# Fitting a nanobody to glutamate racemase

This site on glutamate racemase from Bacillota poses a mixed chemical problem. A strand offers backbone hydrogen bonds and hydrophobic side chains, while the neighbouring helix and loop place both positive and negative charges close by. The binder, a nanobody, meets this surface with its CDR3 loop.

Target sequence: MIGIIAGTPVDTAFGVDLVKRVTDNYISAAISQNPEEQTVFQVLPEVDKKAHLTAVLKDFKAKGVTQVLVYCNSLSSSVDFDELSDALSLEILTPLHFYRDLAMSYQTMGLLAANAQGSAGIERVITWKNPHSRVHAVSSLDWVEAIENKAPAEQIVASMGLKDTIQLFEALGVEAVVFGCTHFPYFLEAYQKETSLPCLSADDYFLDSLKTKI

Starting nanobody: QVQLVESGGGSVQAGGSLRLSCAASGYTVSDYNFGWFRQAPGKEREGVAALDTGGGYTYYADSVKGRFTVSLDNAKNTVYLQMNSLKPEDTALYYCAAIPVLYVGGLQPGAYDYWGQGTQVTVSA

Here is the predicted structure of the unmutated complex.
Amino acid sequence: MIGIIAGTPVDTAFGVDLVKRVTDNYISAAISQNPEEQTVFQVLPEVDKKAHLTAVLKDFKAKGVTQVLVYCNSLSSSVDFDELSDALSLEILTPLHFYRDLAMSYQTMGLLAANAQGSAGIERVITWKNPHSRVHAVSSLDWVEAIENKAPAEQIVASMGLKDTIQLFEALGVEAVVFGCTHFPYFLEAYQKETSLPCLSADDYFLDSLKTKI
Amino acid sequence: QVQLVESGGGSVQAGGSLRLSCAASGYTVSDYNFGWFRQAPGKEREGVAALDTGGGYTYYADSVKGRFTVSLDNAKNTVYLQMNSLKPEDTALYYCAAIPVLYVGGLQPGAYDYWGQGTQVTVSA
């Protein structure tokens, strides 16, 4: 059984849609029921966040979960999930694992993120792994809000500054565009049509990792 | 403590309809997600339908899609399974199950914490 942990029900639904491509044997948990509760969770002391996440992971293990996907960038940087994986003897896959692998494949990256905290966490992971990396980040919470309101993906790319990010990244010599939010695959296809740069999200990395554990 | 009591089972001819009820006590239905499960003699318990009360999503097994509908009545604190166009292969003991709204278990029996005692549905040819 695969366990899915995300920040809100919307994030959780995206994670479930991804895991359903591999298996029907899953359970999910949303750590917060809305963005306001997620904000409160994010500002808790690390010991309290770790205690709550440990309780959820133990309950998953008791329900027969053997592999966990953390389908939220901000949640994946809130605690050390590699430490929890070792402590609980539970396989835990996060977006941060994807970003560490990217640091060895590309030197100069463009990054689309939801907010500055998210982009800083991703950049920190990349540059800690490879100090010669260059990450050029653009963030907007408005992109996340448009996706949650189900605006057409083509309209989001056309009208919310995403085409301008392509021009910026090309001018800066970016080798690939990294989608640093689990919402952003929603518009990835529309964005990719506007550039020859490789557009990368953690989704394919997760699918490959989940399939090799069968 | 959560308690679940199923009702509305019985015998019906093929093509008929039944509505199962799951009455919940000791909590508000909006604090939980629900699933309907069934077990025929000599078979494993299988998921039939589920309701994510937080998101309003419903889940159905392929064998019941278009025939069964899960619903919720907040005022009565009750979850329903409307079963139409019943077939002999639908004959089973039907269970209601619940899990805290934090979790979504879908059609996975092992995910659910609270279970009713079940209600028998018998569909004759």

All structures and outcomes here come from computation, not from experiment. Numbering runs sequentially along each chain and follows no antibody scheme. Each design mutates the template, meaning the best nanobody so far, and is compared with it.

## Where CDR3 meets the loop, strand and helix

What does Q to D at position 108 do?

Result: The design is a far poorer predicted binder and is set aside. In the template, Q108 hydrogen bonds to the backbone of target D24 and rests against N25. The mutant cannot be placed reliably, but aspartate is shorter, charged and unable to donate a side-chain hydrogen bond, any of which might matter.

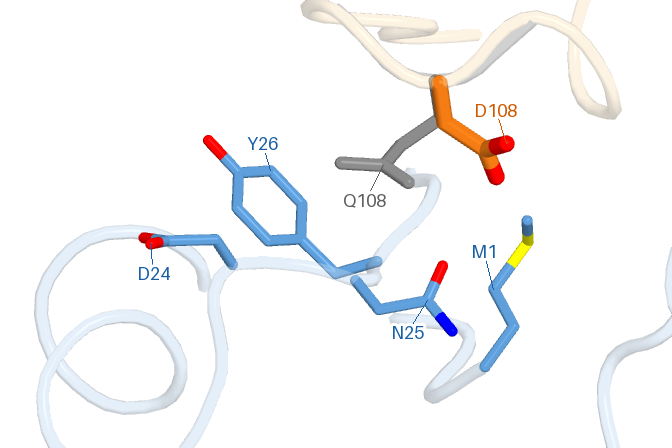
Q to D at position 108 is overlaid on the template pose, with the old side chain gray, the new one orange and target D24, N25 and Y26 blue. Each close-up shows one of several predicted models, with close polar atoms joined by dashes; the discussion ignores those that don't recur across predictions.

How does A to P at position 111 fare?

Result: Proline gives a poorer predicted binder, so alanine stays. Binder A111 lies against target I27, and the mutant's contacts are uncertain. Proline's ring may crowd this spot or constrain the loop.

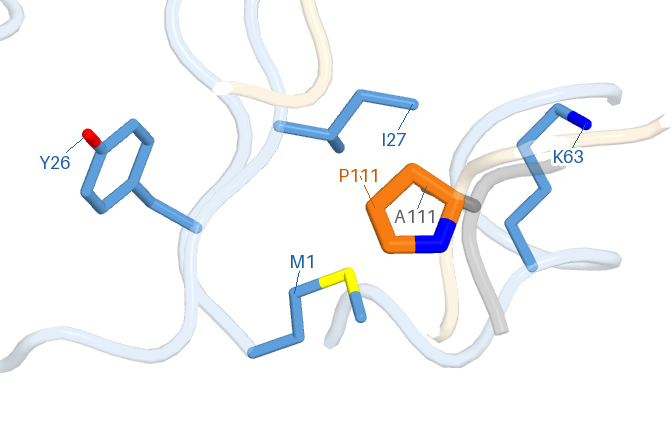
A to P at position 111 is shown with target I27 and K63.

What follows from D to F at position 113?

Result: This is a much poorer predicted binder, and the template stands. Binder D113 forms a salt bridge with target K63. No dependable pose emerges for the mutant, but a neutral ring cannot supply that charge pairing.

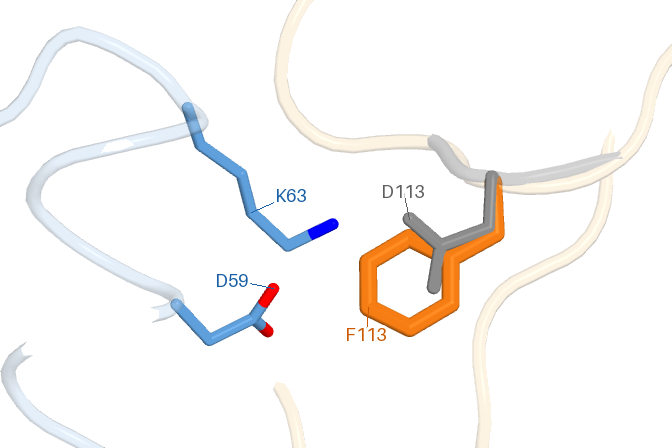
D to F at position 113 is laid onto the template pose beside target D59 and K63.

What about Y to S at position 103?

Result: The serine design is a poorer predicted binder and is dropped. Binder Y103 nestles against target I27, A29, D59 and F60 and hydrogen bonds to D59. Serine's placement is unresolved, though it is probably too small to cover this patch.

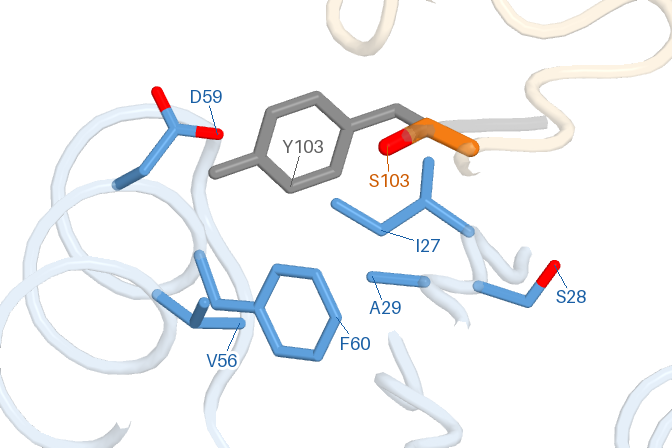
Y to S at position 103 appears among target I27, A29, D59 and F60.

What happens with Y to F at position 103 plus Q to V at position 108?

Result: Together they make a poorer predicted binder, and neither is kept. Phenylalanine lacks the hydroxyl for bonding to target D59, and valine has no polar side chain to offer the D24 backbone. With two mutations and an uncertain pose, neither can be singled out.

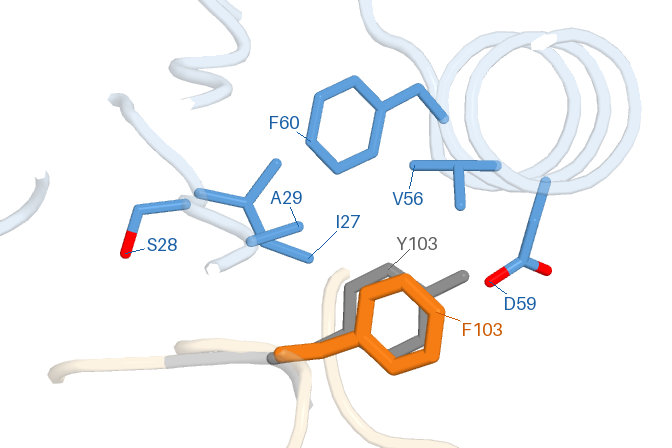
Y to F at position 103 is overlaid on the template pose near target I27, D59 and F60.

## The target loop leading into the strand

How does Q to E at position 108 compare?

Result: Glutamate yields a poorer predicted binder, leaving the template unchanged. Its contacts cannot be assigned with confidence. It has nearly glutamine's shape, so the likely costs are a lost hydrogen bond donor and a negative charge near target D24, as with aspartate.

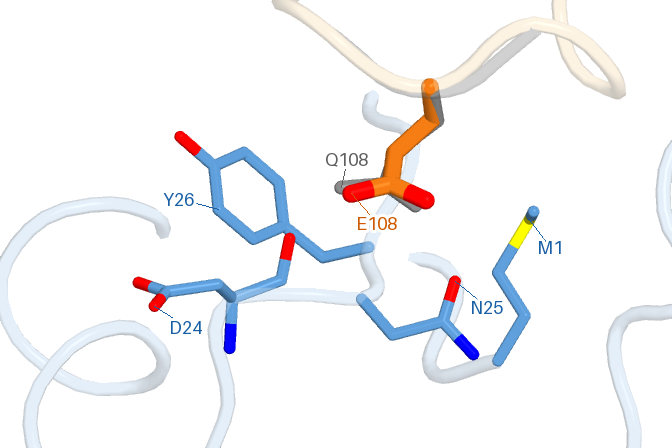
Q to E at position 108 is laid onto the template pose beside target D24, N25 and Y26.

And Q to T at position 108?

Result: This design is a better predicted binder and becomes the template. Binder T108 keeps the hydrogen bond to the target D24 backbone and the contact with N25, and adds a bond to the Y26 backbone. A compact, neutral side chain whose hydroxyl can both donate and accept seems to suit these backbone groups.

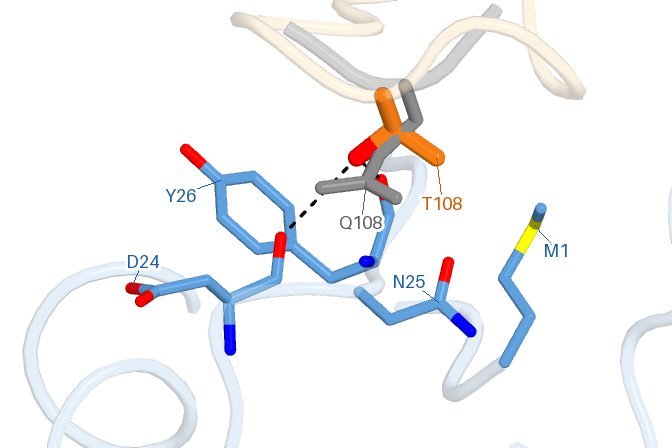
Q to T at position 108 is shown with target D24, N25 and Y26.

## Along the target strand

What comes of combining V to F at position 29, L to E at position 102 and G to D at position 110?

Result: The combination is a better predicted binder, and all three mutations enter the template. Binder E102 retains the backbone hydrogen bond with target A30 but loses leucine's packing against A29. Binder position 29, in CDR1, has no consistent target contact before or after, and position 110 still only grazes target M1 and K63. These contacts do not explain the gain.

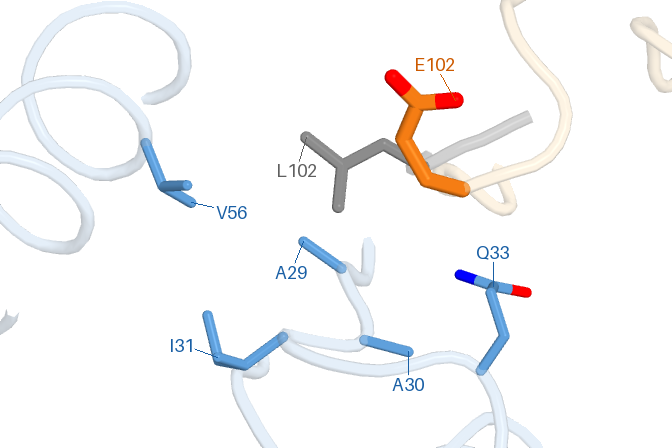
L to E at position 102 appears beside target A29, A30 and Q33.

What do E to N at position 102 and V to E at position 104 do together?

Result: They produce a better predicted binder, which takes over as the template. Both positions keep their backbone pairing, 102 with target A30 and 104 with target S28. Binder E104 also lies against target Y26 and hydrogen bonds to it. Glutamate's longer, polar side chain plausibly helps, although its effect is not separated from that of N102.

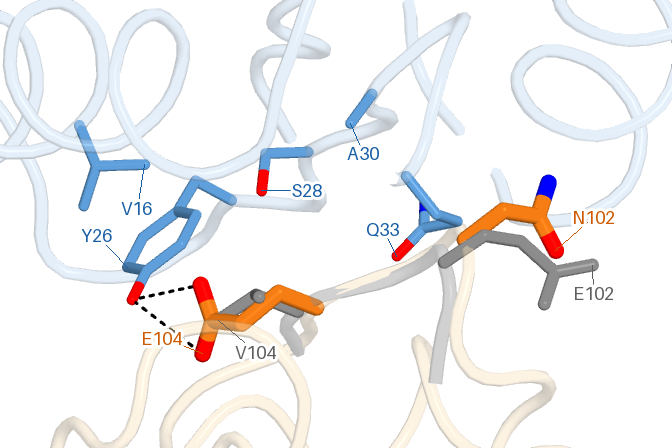
V to E at position 104 and E to N at position 102 are shown with target Y26, S28 and A30.

## The target helix and adjoining hydrophobic patch

What is the effect of D to L at position 113?

Result: A far poorer predicted binder results, so aspartate remains. Leucine branches like aspartate but cannot form its salt bridge with target K63. This points to a role for charge, although the mutant's pose is unreliable.

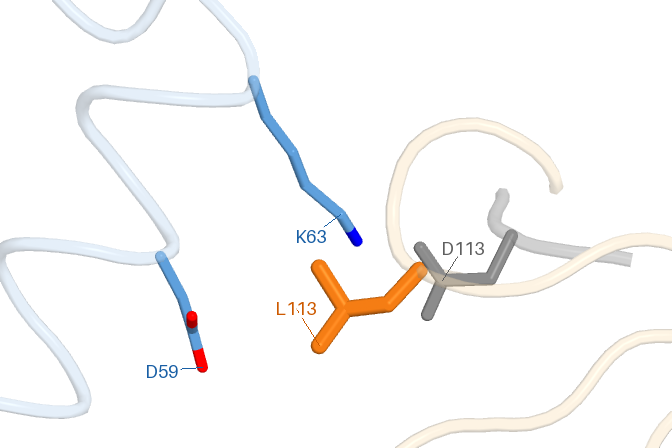
D to L at position 113 is drawn with target D59 and K63.

How about D to Y at position 113?

Result: The tyrosine design is a much poorer predicted binder and is not retained. Binder Y113 leans against target K63 in place of the salt bridge, while binder Y103 loses its packing against target D59. Contact with the lysine apparently cannot replace pairing with its charge.

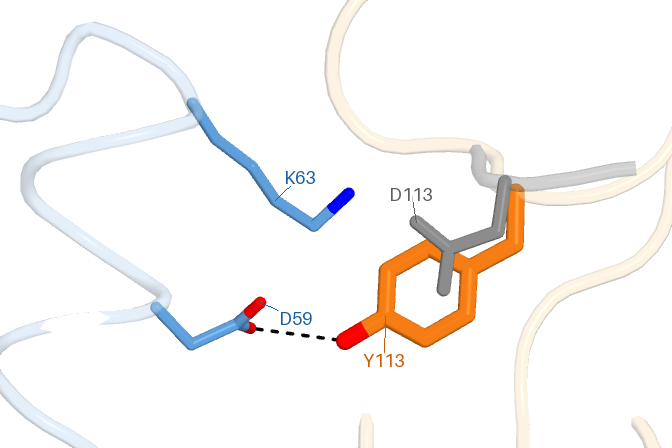
D to Y at position 113 appears with target D59 and K63.

Where does A to N at position 111 lead?

Result: It gives a far poorer predicted binder, and the template holds. In this template, A111 touches target I27 and hydrogen bonds through its backbone to target K63. The mutant has no trustworthy pose, but both asparagine and proline may be too bulky here.

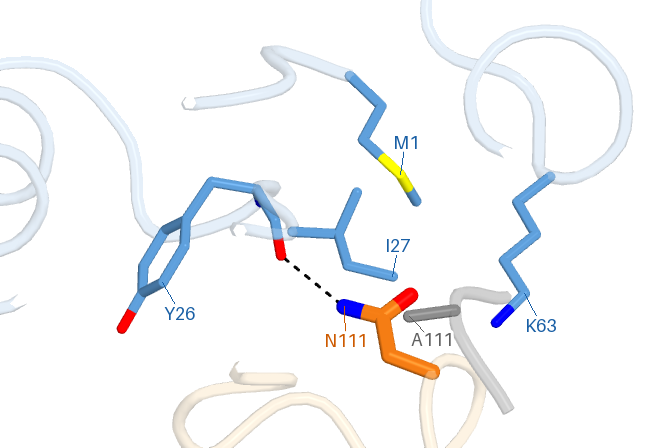
A to N at position 111 is shown near target I27 and K63.

What does Y to H at position 103 bring?

Result: With histidine, the design is a much poorer predicted binder, so tyrosine stays. The new contacts are unclear. A smaller, more polar ring may fail to cover target I27, A29 and F60 while also reaching D59.

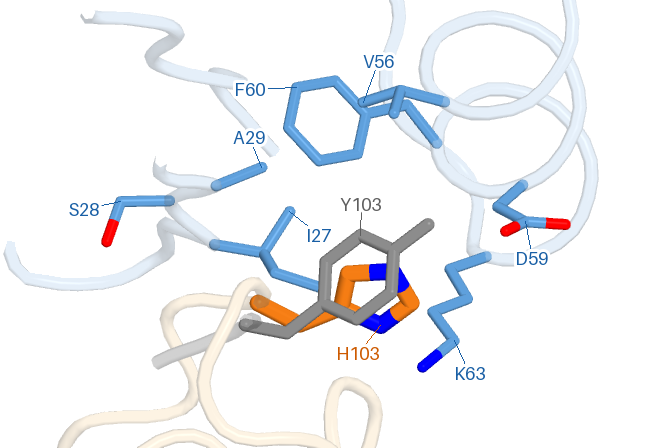
Y to H at position 103 is overlaid on the template pose among target I27, A29, D59 and F60.

## Across the CDR3 contact surface

How do Y to D at position 103, D to S at position 110 and D to N at position 113 fare together?

Result: This design is a far poorer predicted binder and is discarded. It cannot be positioned with confidence. It puts an acid where tyrosine meets target D59, removes the charge that pairs with target K63 and alters a glancing contact at binder position 110. Each mutation's share is unknown.

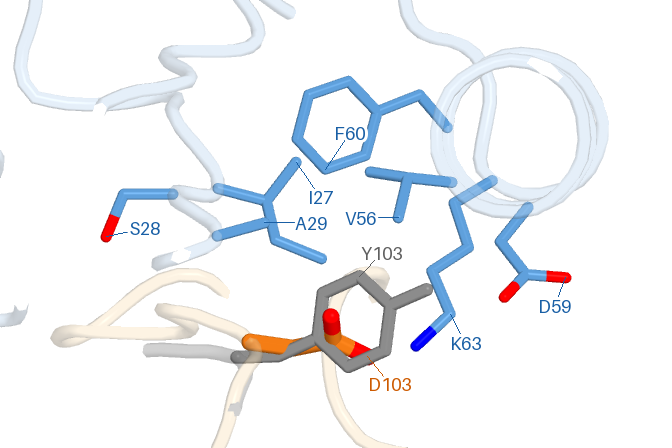
Y to D at position 103 is laid onto the template pose near target I27, D59 and F60.

What happens with T to P at position 58, T to Q at position 108 and D to G at position 110?

Result: The three make a much poorer predicted binder, and none is carried forward. Binder Q108 keeps the contacts with target D24 and N25 but lacks threonine's bond to the Y26 backbone. Binder G110 brushes only target K63, and position 58, in CDR2, still makes no lasting contact. Elsewhere, binder I99 loses its packing against target I27, binder E104 loses its bond to target Y26, and binder D113 sits near the like charge of target D59. The loop may have shifted, though no single mutation can be blamed.

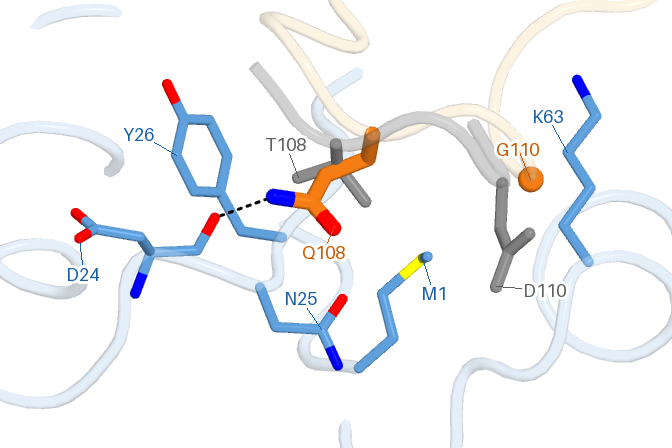
T to Q at position 108 and D to G at position 110 appear with target D24, N25, Y26 and K63.

## The whole interface

The best design comes from adding N102 and E104 to the template carrying F29, T108 and D110. It is a far better predicted binder than the start, and its interface is modelled with moderate confidence.

Final nanobody: QVQLVESGGGSVQAGGSLRLSCAASGYTFSDYNFGWFRQAPGKEREGVAALDTGGGYTYYADSVKGRFTVSLDNAKNTVYLQMNSLKPEDTALYYCAAIPVNYEGGLTPDAYDYWGQGTQVTVSA

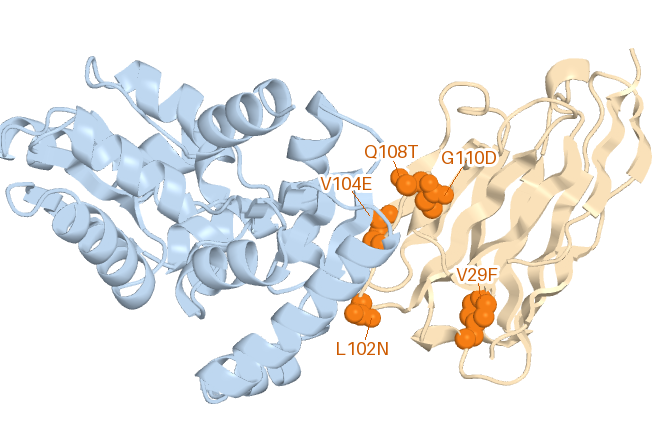
The final complex shows the target in pale blue and the binder in pale orange, with side chains that differ from the start as orange spheres.

The predictions favor a CDR3 whose backbone at positions 102 and 104 pairs with target A30 and S28. Around that pairing, they favor tyrosine at 103 to cover the hydrophobic patch and bond to target D59, threonine at 108 for the target D24 and Y26 backbone, a small alanine at 111 against target I27, and aspartate at 113 opposite target K63. Binder Y57 and I99 add packing against target A13 and I27, respectively. Glutamate at 104 reaches target Y26 but, like binder F29, N102 and D110, is supported only in combination.

They argue against acids at 108, smaller side chains at 103, proline or asparagine at 111, and trading the charge at 113 for a hydrophobic or aromatic group.